Mutating a minibinder against an SseB N-terminal domain protein

The target is an SseB protein N-terminal domain-containing protein from Methanobrevibacter.

Target sequence: MKIEEVKHPELKNNINMIYMHGENQNNEAIEKTENEIKEYIKDKEFIISIEDSKPVKIPYANDGEYLVPIFTDAQEYEIGMQYFSFNVMDENKEYIIEKLDYFKKLKEDPNFLGYIVNIARVSYIINISLL

Starting binder sequence: MKKLTKEESKIEVQAKIINDQLIQLYGMKQLPRIDKAVDEVREILKSGKKVTFEDAIEIFKSFN

All the structures and binding outcomes that follow are computed, and none is measured.

We begin with the starting binder as our working design and mutate L to A at position 4. L4 sits in a loop and only grazes target F86 and N87. Is this variant a weaker or stronger partner for the target?

Result: Weaker, the prediction says. The variant cannot be placed reliably on the target, so its contacts are unknown. The leucine may contribute more than its light touch suggests.

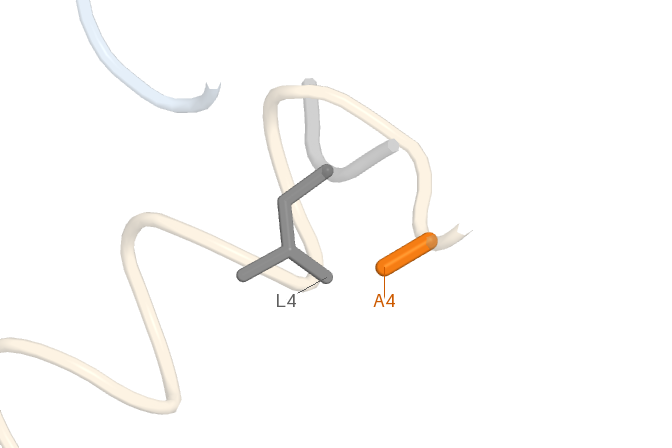
L to A at position 4, with the old side chain gray and the new one orange; target residues, blue in close-ups, are too distant to appear here. Throughout, dashed lines are the polar contacts of just the one model drawn; the text goes by what most predictions agree on, which may be fewer bonds.

The next step is V to A at position 13, in the binder's first helix. V13 brushes target I58 and I119. Is this a mutation we would regret ordering?

Result: Probably; predicted binding gets much worse. No dependable bound structure emerges. Alanine lacks valine's two methyl groups, which may be needed to fill space beside those nonpolar target residues.

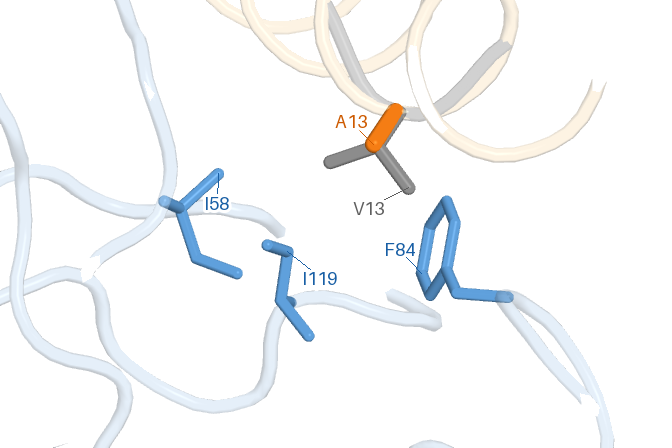
V to A at position 13, laid onto the earlier design's pose, with target I58, F84 and I119.

Further along that helix, I18 rests against Y60 in a target loop. With I to V at position 18, does the binder still hold on as well as before?

Result: No, it is predicted to hold on less well. Its placement is uncertain, but valine is one carbon smaller and plausibly covers less of the tyrosine ring.

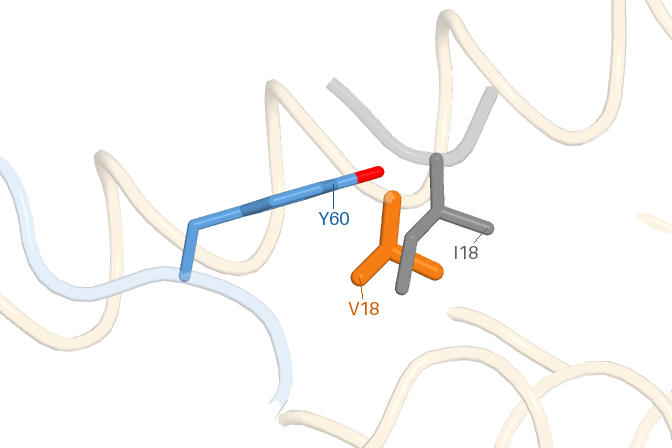
I to V at position 18, beside target Y60.

Now take D to E at position 20. D20, also in the first helix, lies against target S123 and hydrogen bonds to it. Is the mutation expected to increase affinity?

Result: No; a large decrease is expected. There is no trustworthy structure to inspect. Both residues are negative, so charge alone seems insufficient, and glutamate's extra carbon may put the carboxylate out of position.

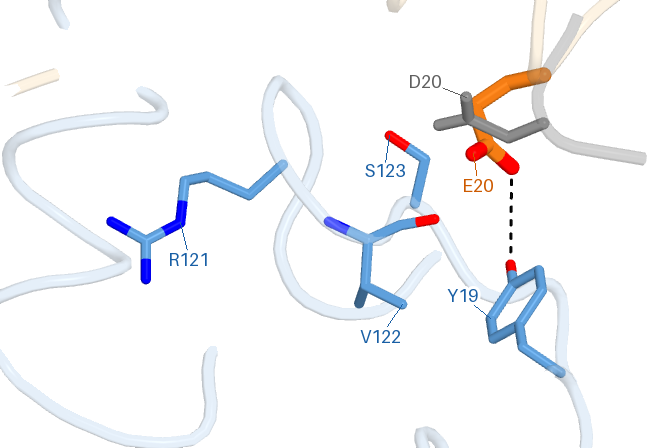
D to E at position 20, with target Y19, R121, V122 and S123.

In the binder's third helix, F53 makes faint contact with target Y60. Is F to V at position 53 likely to harm binding?

Result: Yes, harm is predicted. How the variant would sit on the target is unresolved. Replacing a large ring with a small branched side chain might disturb the binder's own packing, though the contacts cannot establish that.

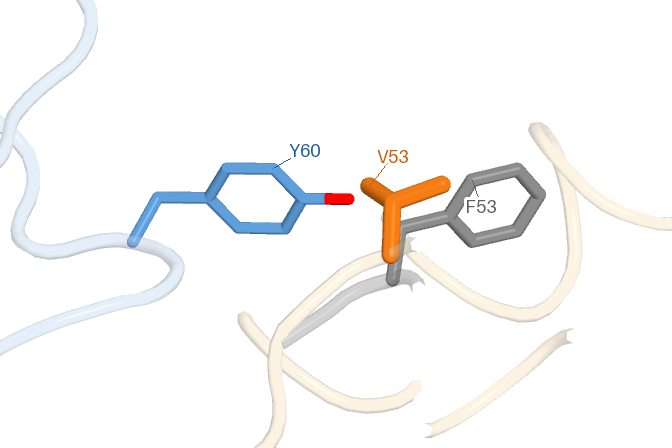
F to V at position 53, near target Y60.

We return to D20 and its hydrogen bond with target S123, this time mutating D to K at position 20. Does that compromise binding?

Result: Yes, modelled binding is badly compromised, and no convincing complex forms. Lysine is long, positive and unable to accept a hydrogen bond at its charged tip, so it probably cannot do aspartate's job.

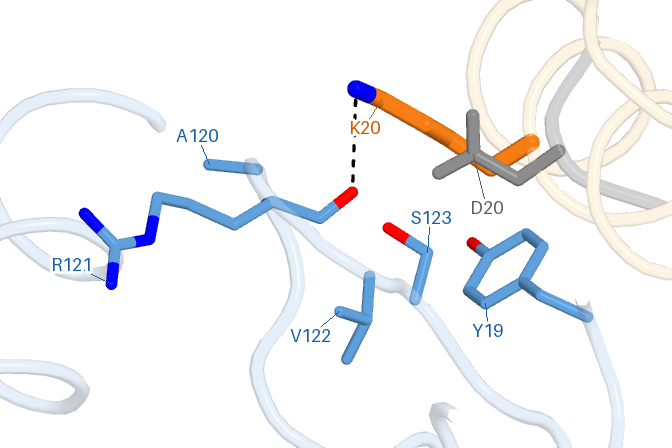
D to K at position 20, with target Y19 and A120 through S123.

One helical turn earlier, K16 leans on target Y83 and A120 and hydrogen bonds to target S123. Does K to F at position 16 make a weaker or stronger partner?

Result: A weaker one, by prediction, so the starting sequence remains our working design. The new contacts are uncertain. Phenylalanine offers nonpolar surface, but probably cannot replace lysine's combination of a flexible stem and a hydrogen-bonding tip.

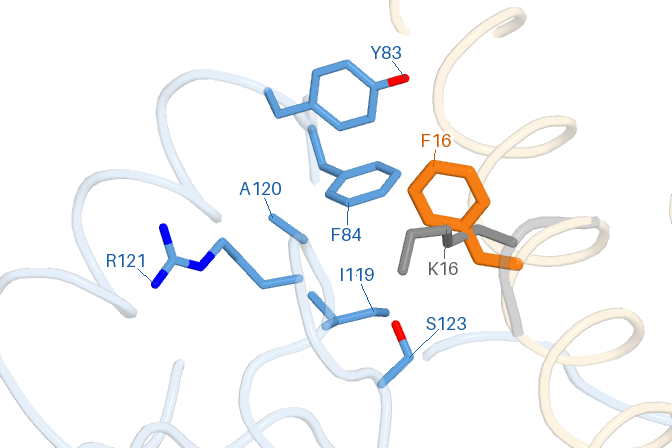
K to F at position 16, with target residues including Y83, A120 and S123.

Consider S to G at position 9. S9 belongs to the first helix and has no lasting contact with the target. Would we regret ordering this one?

Result: No, predicted binding improves greatly, and G9 enters the working design. The glycine just grazes target N87. Elsewhere, binder Q21 gains a hydrogen bond to target Y60, and binder K50 settles against target N62. Glycine usually costs a helix some stability, but here losing the side chain may let the helix seat more closely.

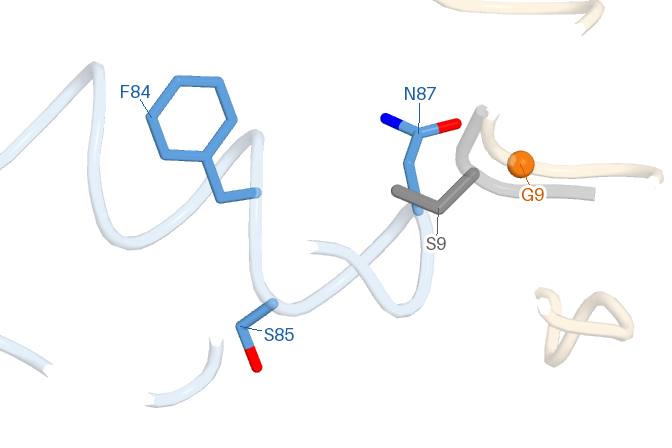
S to G at position 9, with target F84, S85 and N87.

Near the end of the first helix, L25 hydrogen bonds through its backbone to target Q25. After L to K at position 25, does the binder hold on as well as before?

Result: Yes, and even better in the prediction, so K25 is carried forward. The backbone bond persists, binder L4 now rests on target N87, and binder Q21 loses its bond to target Y60. These shifts do not clearly explain the gain; lysine may simply suit a position open to water.

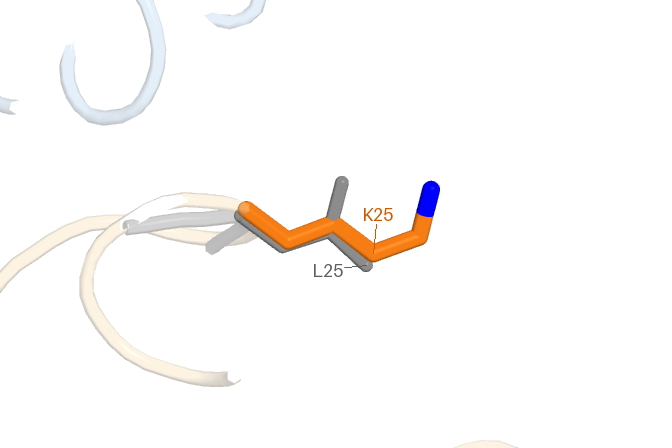
L to K at position 25, with no target residue near enough to draw.

The next step is I to K at position 18, where the isoleucine still lies against target Y60. Should we expect affinity to increase?

Result: No; a decrease is expected. Lysine also lies against target Y60, as binder Q14 now does. Binder Q21 gains a hydrogen bond to that tyrosine and binder K16 one to the backbone of target R121, while binder I17 loses target L67. A branched hydrocarbon probably suits the ring better than a charged chain, whatever contacts appear nearby.

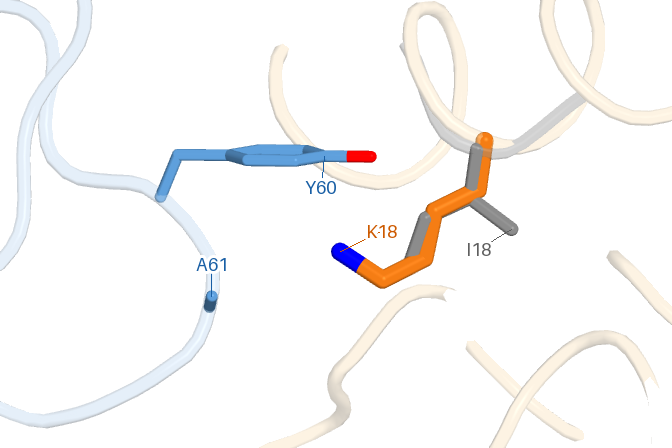
I to K at position 18, with target Y60 and A61.

K50, in a binder loop, touches target N62 and D63 and forms a salt bridge with the latter. Is K to G at position 50 likely to be harmful?

Result: No, it is predicted to help, and G50 joins the working design. The glycine only brushes target A61, but its neighbor V51 forms a backbone-to-backbone hydrogen bond with that residue. Binder K16 trades its bond with target S123 for one with the backbone of target R121. Binder D20 loses its packing against target S123, and binder Q24 its bond to the backbone of target V122. Glycine's flexibility may allow a backbone pairing worth more than the salt bridge.

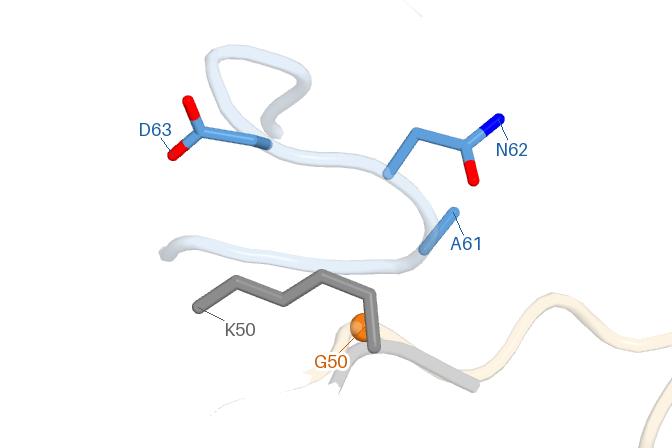
K to G at position 50, with target A61, N62 and D63.

In the working design, binder V13 now nestles against target Y83, N87 and M89. In this setting, does V to A at position 13 compromise binding?

Result: Yes, predicted binding suffers severely. Alanine rests on target F84 in place of those partners. With a large loss in both backgrounds, the likely lesson is that this spot needs more nonpolar bulk than one methyl group supplies.

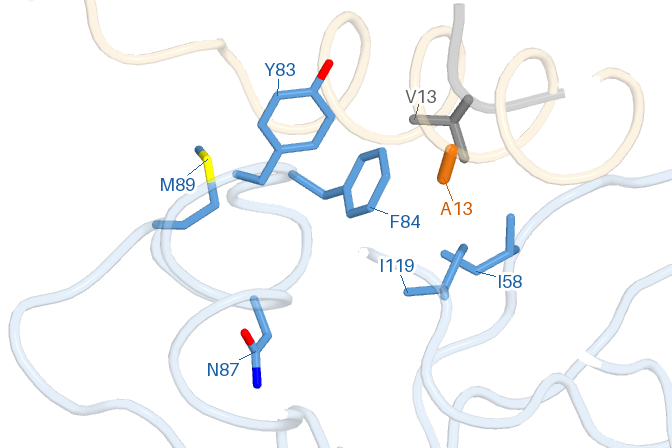
V to A at position 13, with target residues including Y83, F84, N87 and M89.

Q24, in the binder's first helix, lies against target I18 and Y19, and hydrogen bonds to target Y19 and the backbone of target S123. Is the binder a weaker or stronger partner with Q to I at position 24?

Result: Weaker, as modelled. Isoleucine keeps only the packing against target Y19. Binder D20 and Q21 gain contacts with target S123, but binder K16 loses its bonds to the backbone of target I119 and R121. The site seems to need glutamine's amide, whose hydrogen bonds no hydrocarbon can reproduce.

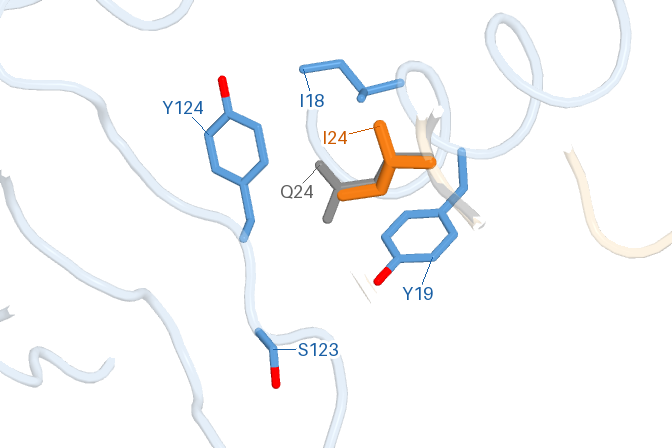
Q to I at position 24, with target I18, Y19, S123 and Y124.

Now try Y to R at position 26, at the end of the first helix. Y26 makes only glancing contact with target G22 and Q25. Is this an order we would regret?

Result: Probably; computed binding falls sharply. Arginine skims the same residues. Binder K16 and D20 regain contacts with target S123, while binder Q24 bonds to the backbone of target V122 and leaves target I18. These contacts do not explain so large a loss. Perhaps the tyrosine supports the binder's own shape.

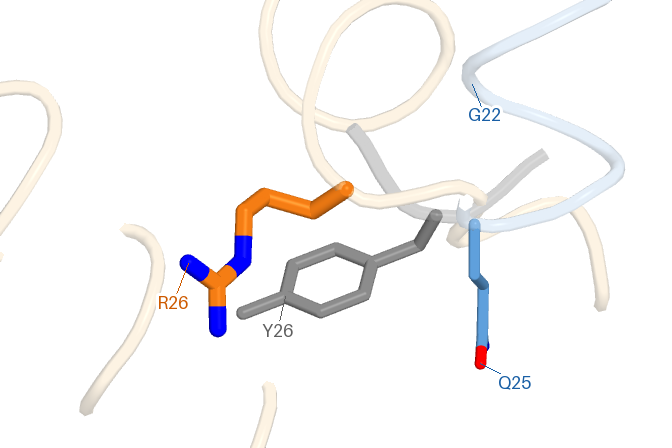
Y to R at position 26, with target G22 and Q25.

Binder D20 still hydrogen bonds to target S123. With D to V at position 20, does the variant keep its hold on the target?

Result: No, its predicted hold is far weaker. Valine sits against target Y19 and S123 without the hydrogen bond. Binder K16 and Q24 lose bonds to the target backbone at R121 and S123 respectively, and binder I17 parts from target L67. Nonpolar contact appears a poor substitute within this polar network.

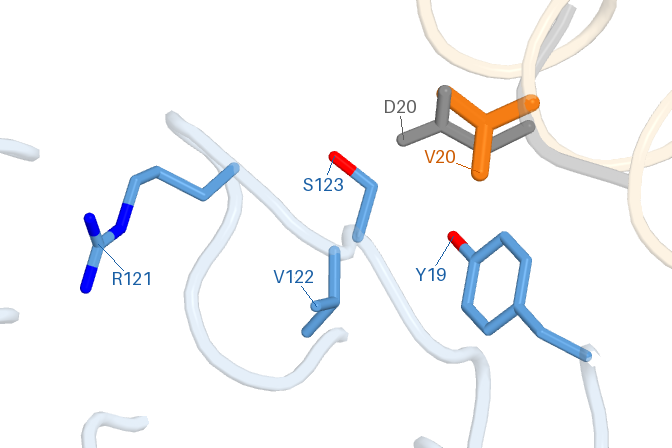
D to V at position 20, with target Y19, R121, V122 and S123.

Suppose instead we mutate D to H at position 20, again replacing the aspartate bonded to target S123. Is an increase in affinity expected?

Result: No; affinity is expected to drop. Histidine hydrogen bonds to the backbone of target R121 and touches target V122 and S123. Binder K16 shifts a bond from target I119 to A120, binder Q24 shifts one from target S123 to V122, and binder I17 loses target I119. The larger ring may make its contacts at its neighbors' expense.

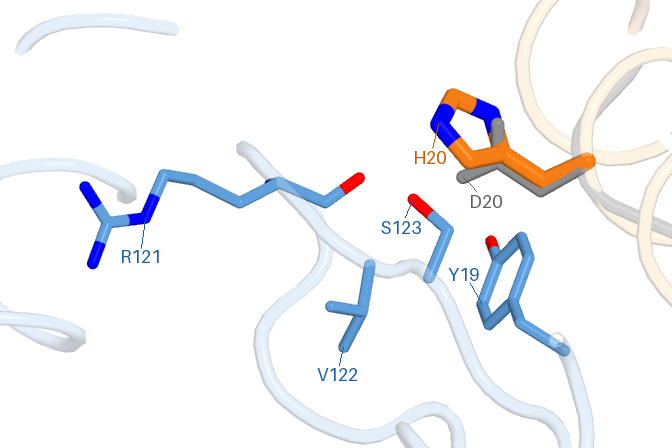
D to H at position 20, with target Y19, R121, V122 and S123.

Back in the third helix, F53 still just reaches target Y60. Is F to I at position 53 likely to hurt binding?

Result: No, the prediction is about neutral, and the working design keeps F53. Isoleucine grazes target Y60 too, so the ring seems dispensable. Isoleucine may supply bulk that valine lacked, although valine was tried in a different background.

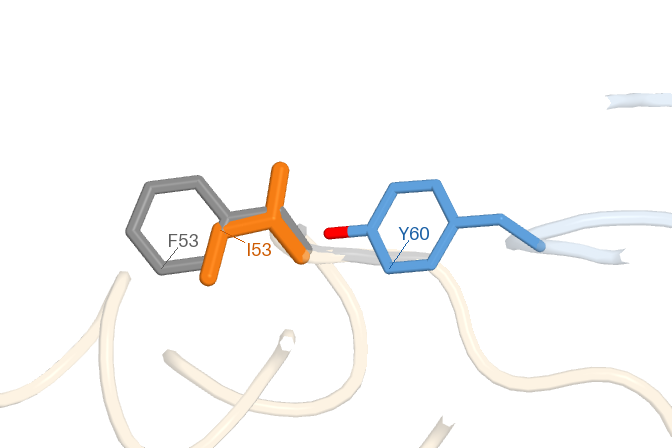
F to I at position 53, near target Y60.

Take D to S at position 20, where the aspartate's hydrogen bond partner is target S123. Does this mutation compromise binding?

Result: Yes, binding is predicted to weaken. Serine only brushes target Y19, R121, V122 and S123. Binder K16 gains contacts with target A120 and S123 but loses its bond to the backbone of target I119. Serine may be too short to make aspartate's bond. Taken together, the mutations here suggest that both length and chemistry matter.

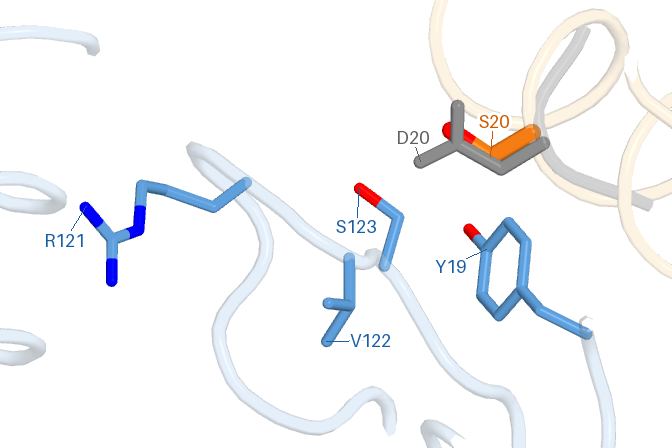
D to S at position 20, with target Y19, R121, V122 and S123.

In the middle of the first helix, I17 is tucked among target Y60, L67, I116, I119 and I125. Does I to L at position 17 give a weaker or stronger partner?

Result: Apparently neither; predicted binding is about the same, and I17 stays. Leucine keeps target Y60, I116 and I119 but no longer presses against target L67 or I125. This hydrophobic pocket seems to tolerate a different shape of the same size.

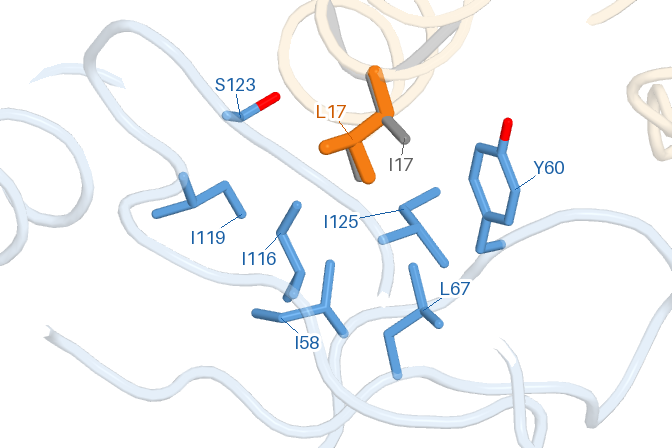
I to L at position 17, with target residues including Y60, L67, I116, I119 and I125.

The best design overall carries S to G at position 9, L to K at position 25 and K to G at position 50. It is predicted to bind far better than the start, and its interface is modelled with confidence.

Final binder sequence: MKKLTKEEGKIEVQAKIINDQLIQKYGMKQLPRIDKAVDEVREILKSGKGVTFEDAIEIFKSFN

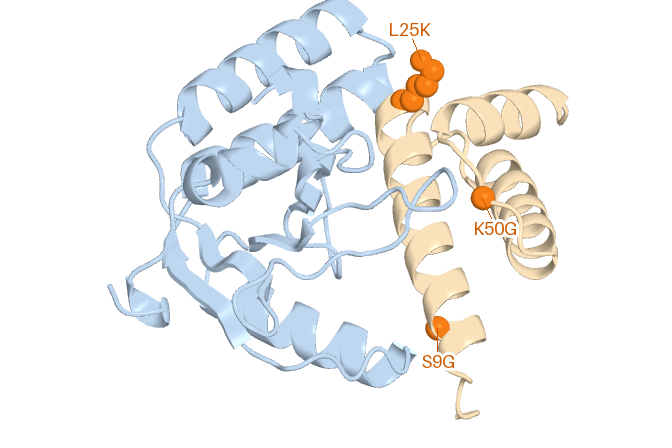
The whole final complex, with the target pale blue, the binder pale orange and the side chains that differ from the start as orange spheres.

So what does this target want from a binder? The predictions favor a helix with a nonpolar patch: valine at 13 against target Y83, N87 and M89, isoleucine or leucine at 17 in the hydrophobic pocket, and isoleucine at 18 on target Y60. Beside it they favor specific polar side chains: lysine at 16 reaching the backbone of target I119 and R121, aspartate at 20 bonded to target S123, and glutamine at 24 bridging target Y19 and S123.

Around that core, they favor glycine at 9, lysine at 25 and glycine at 50, where the neighboring backbone pairs with target A61. They disfavor shrinking 13 or 18, placing lysine at 18, making 16 or 24 nonpolar, and every replacement tried for D20. They also caution against treating light contacts as expendable, since alanine at 4, arginine at 26 and valine at 53 each lower predicted binding.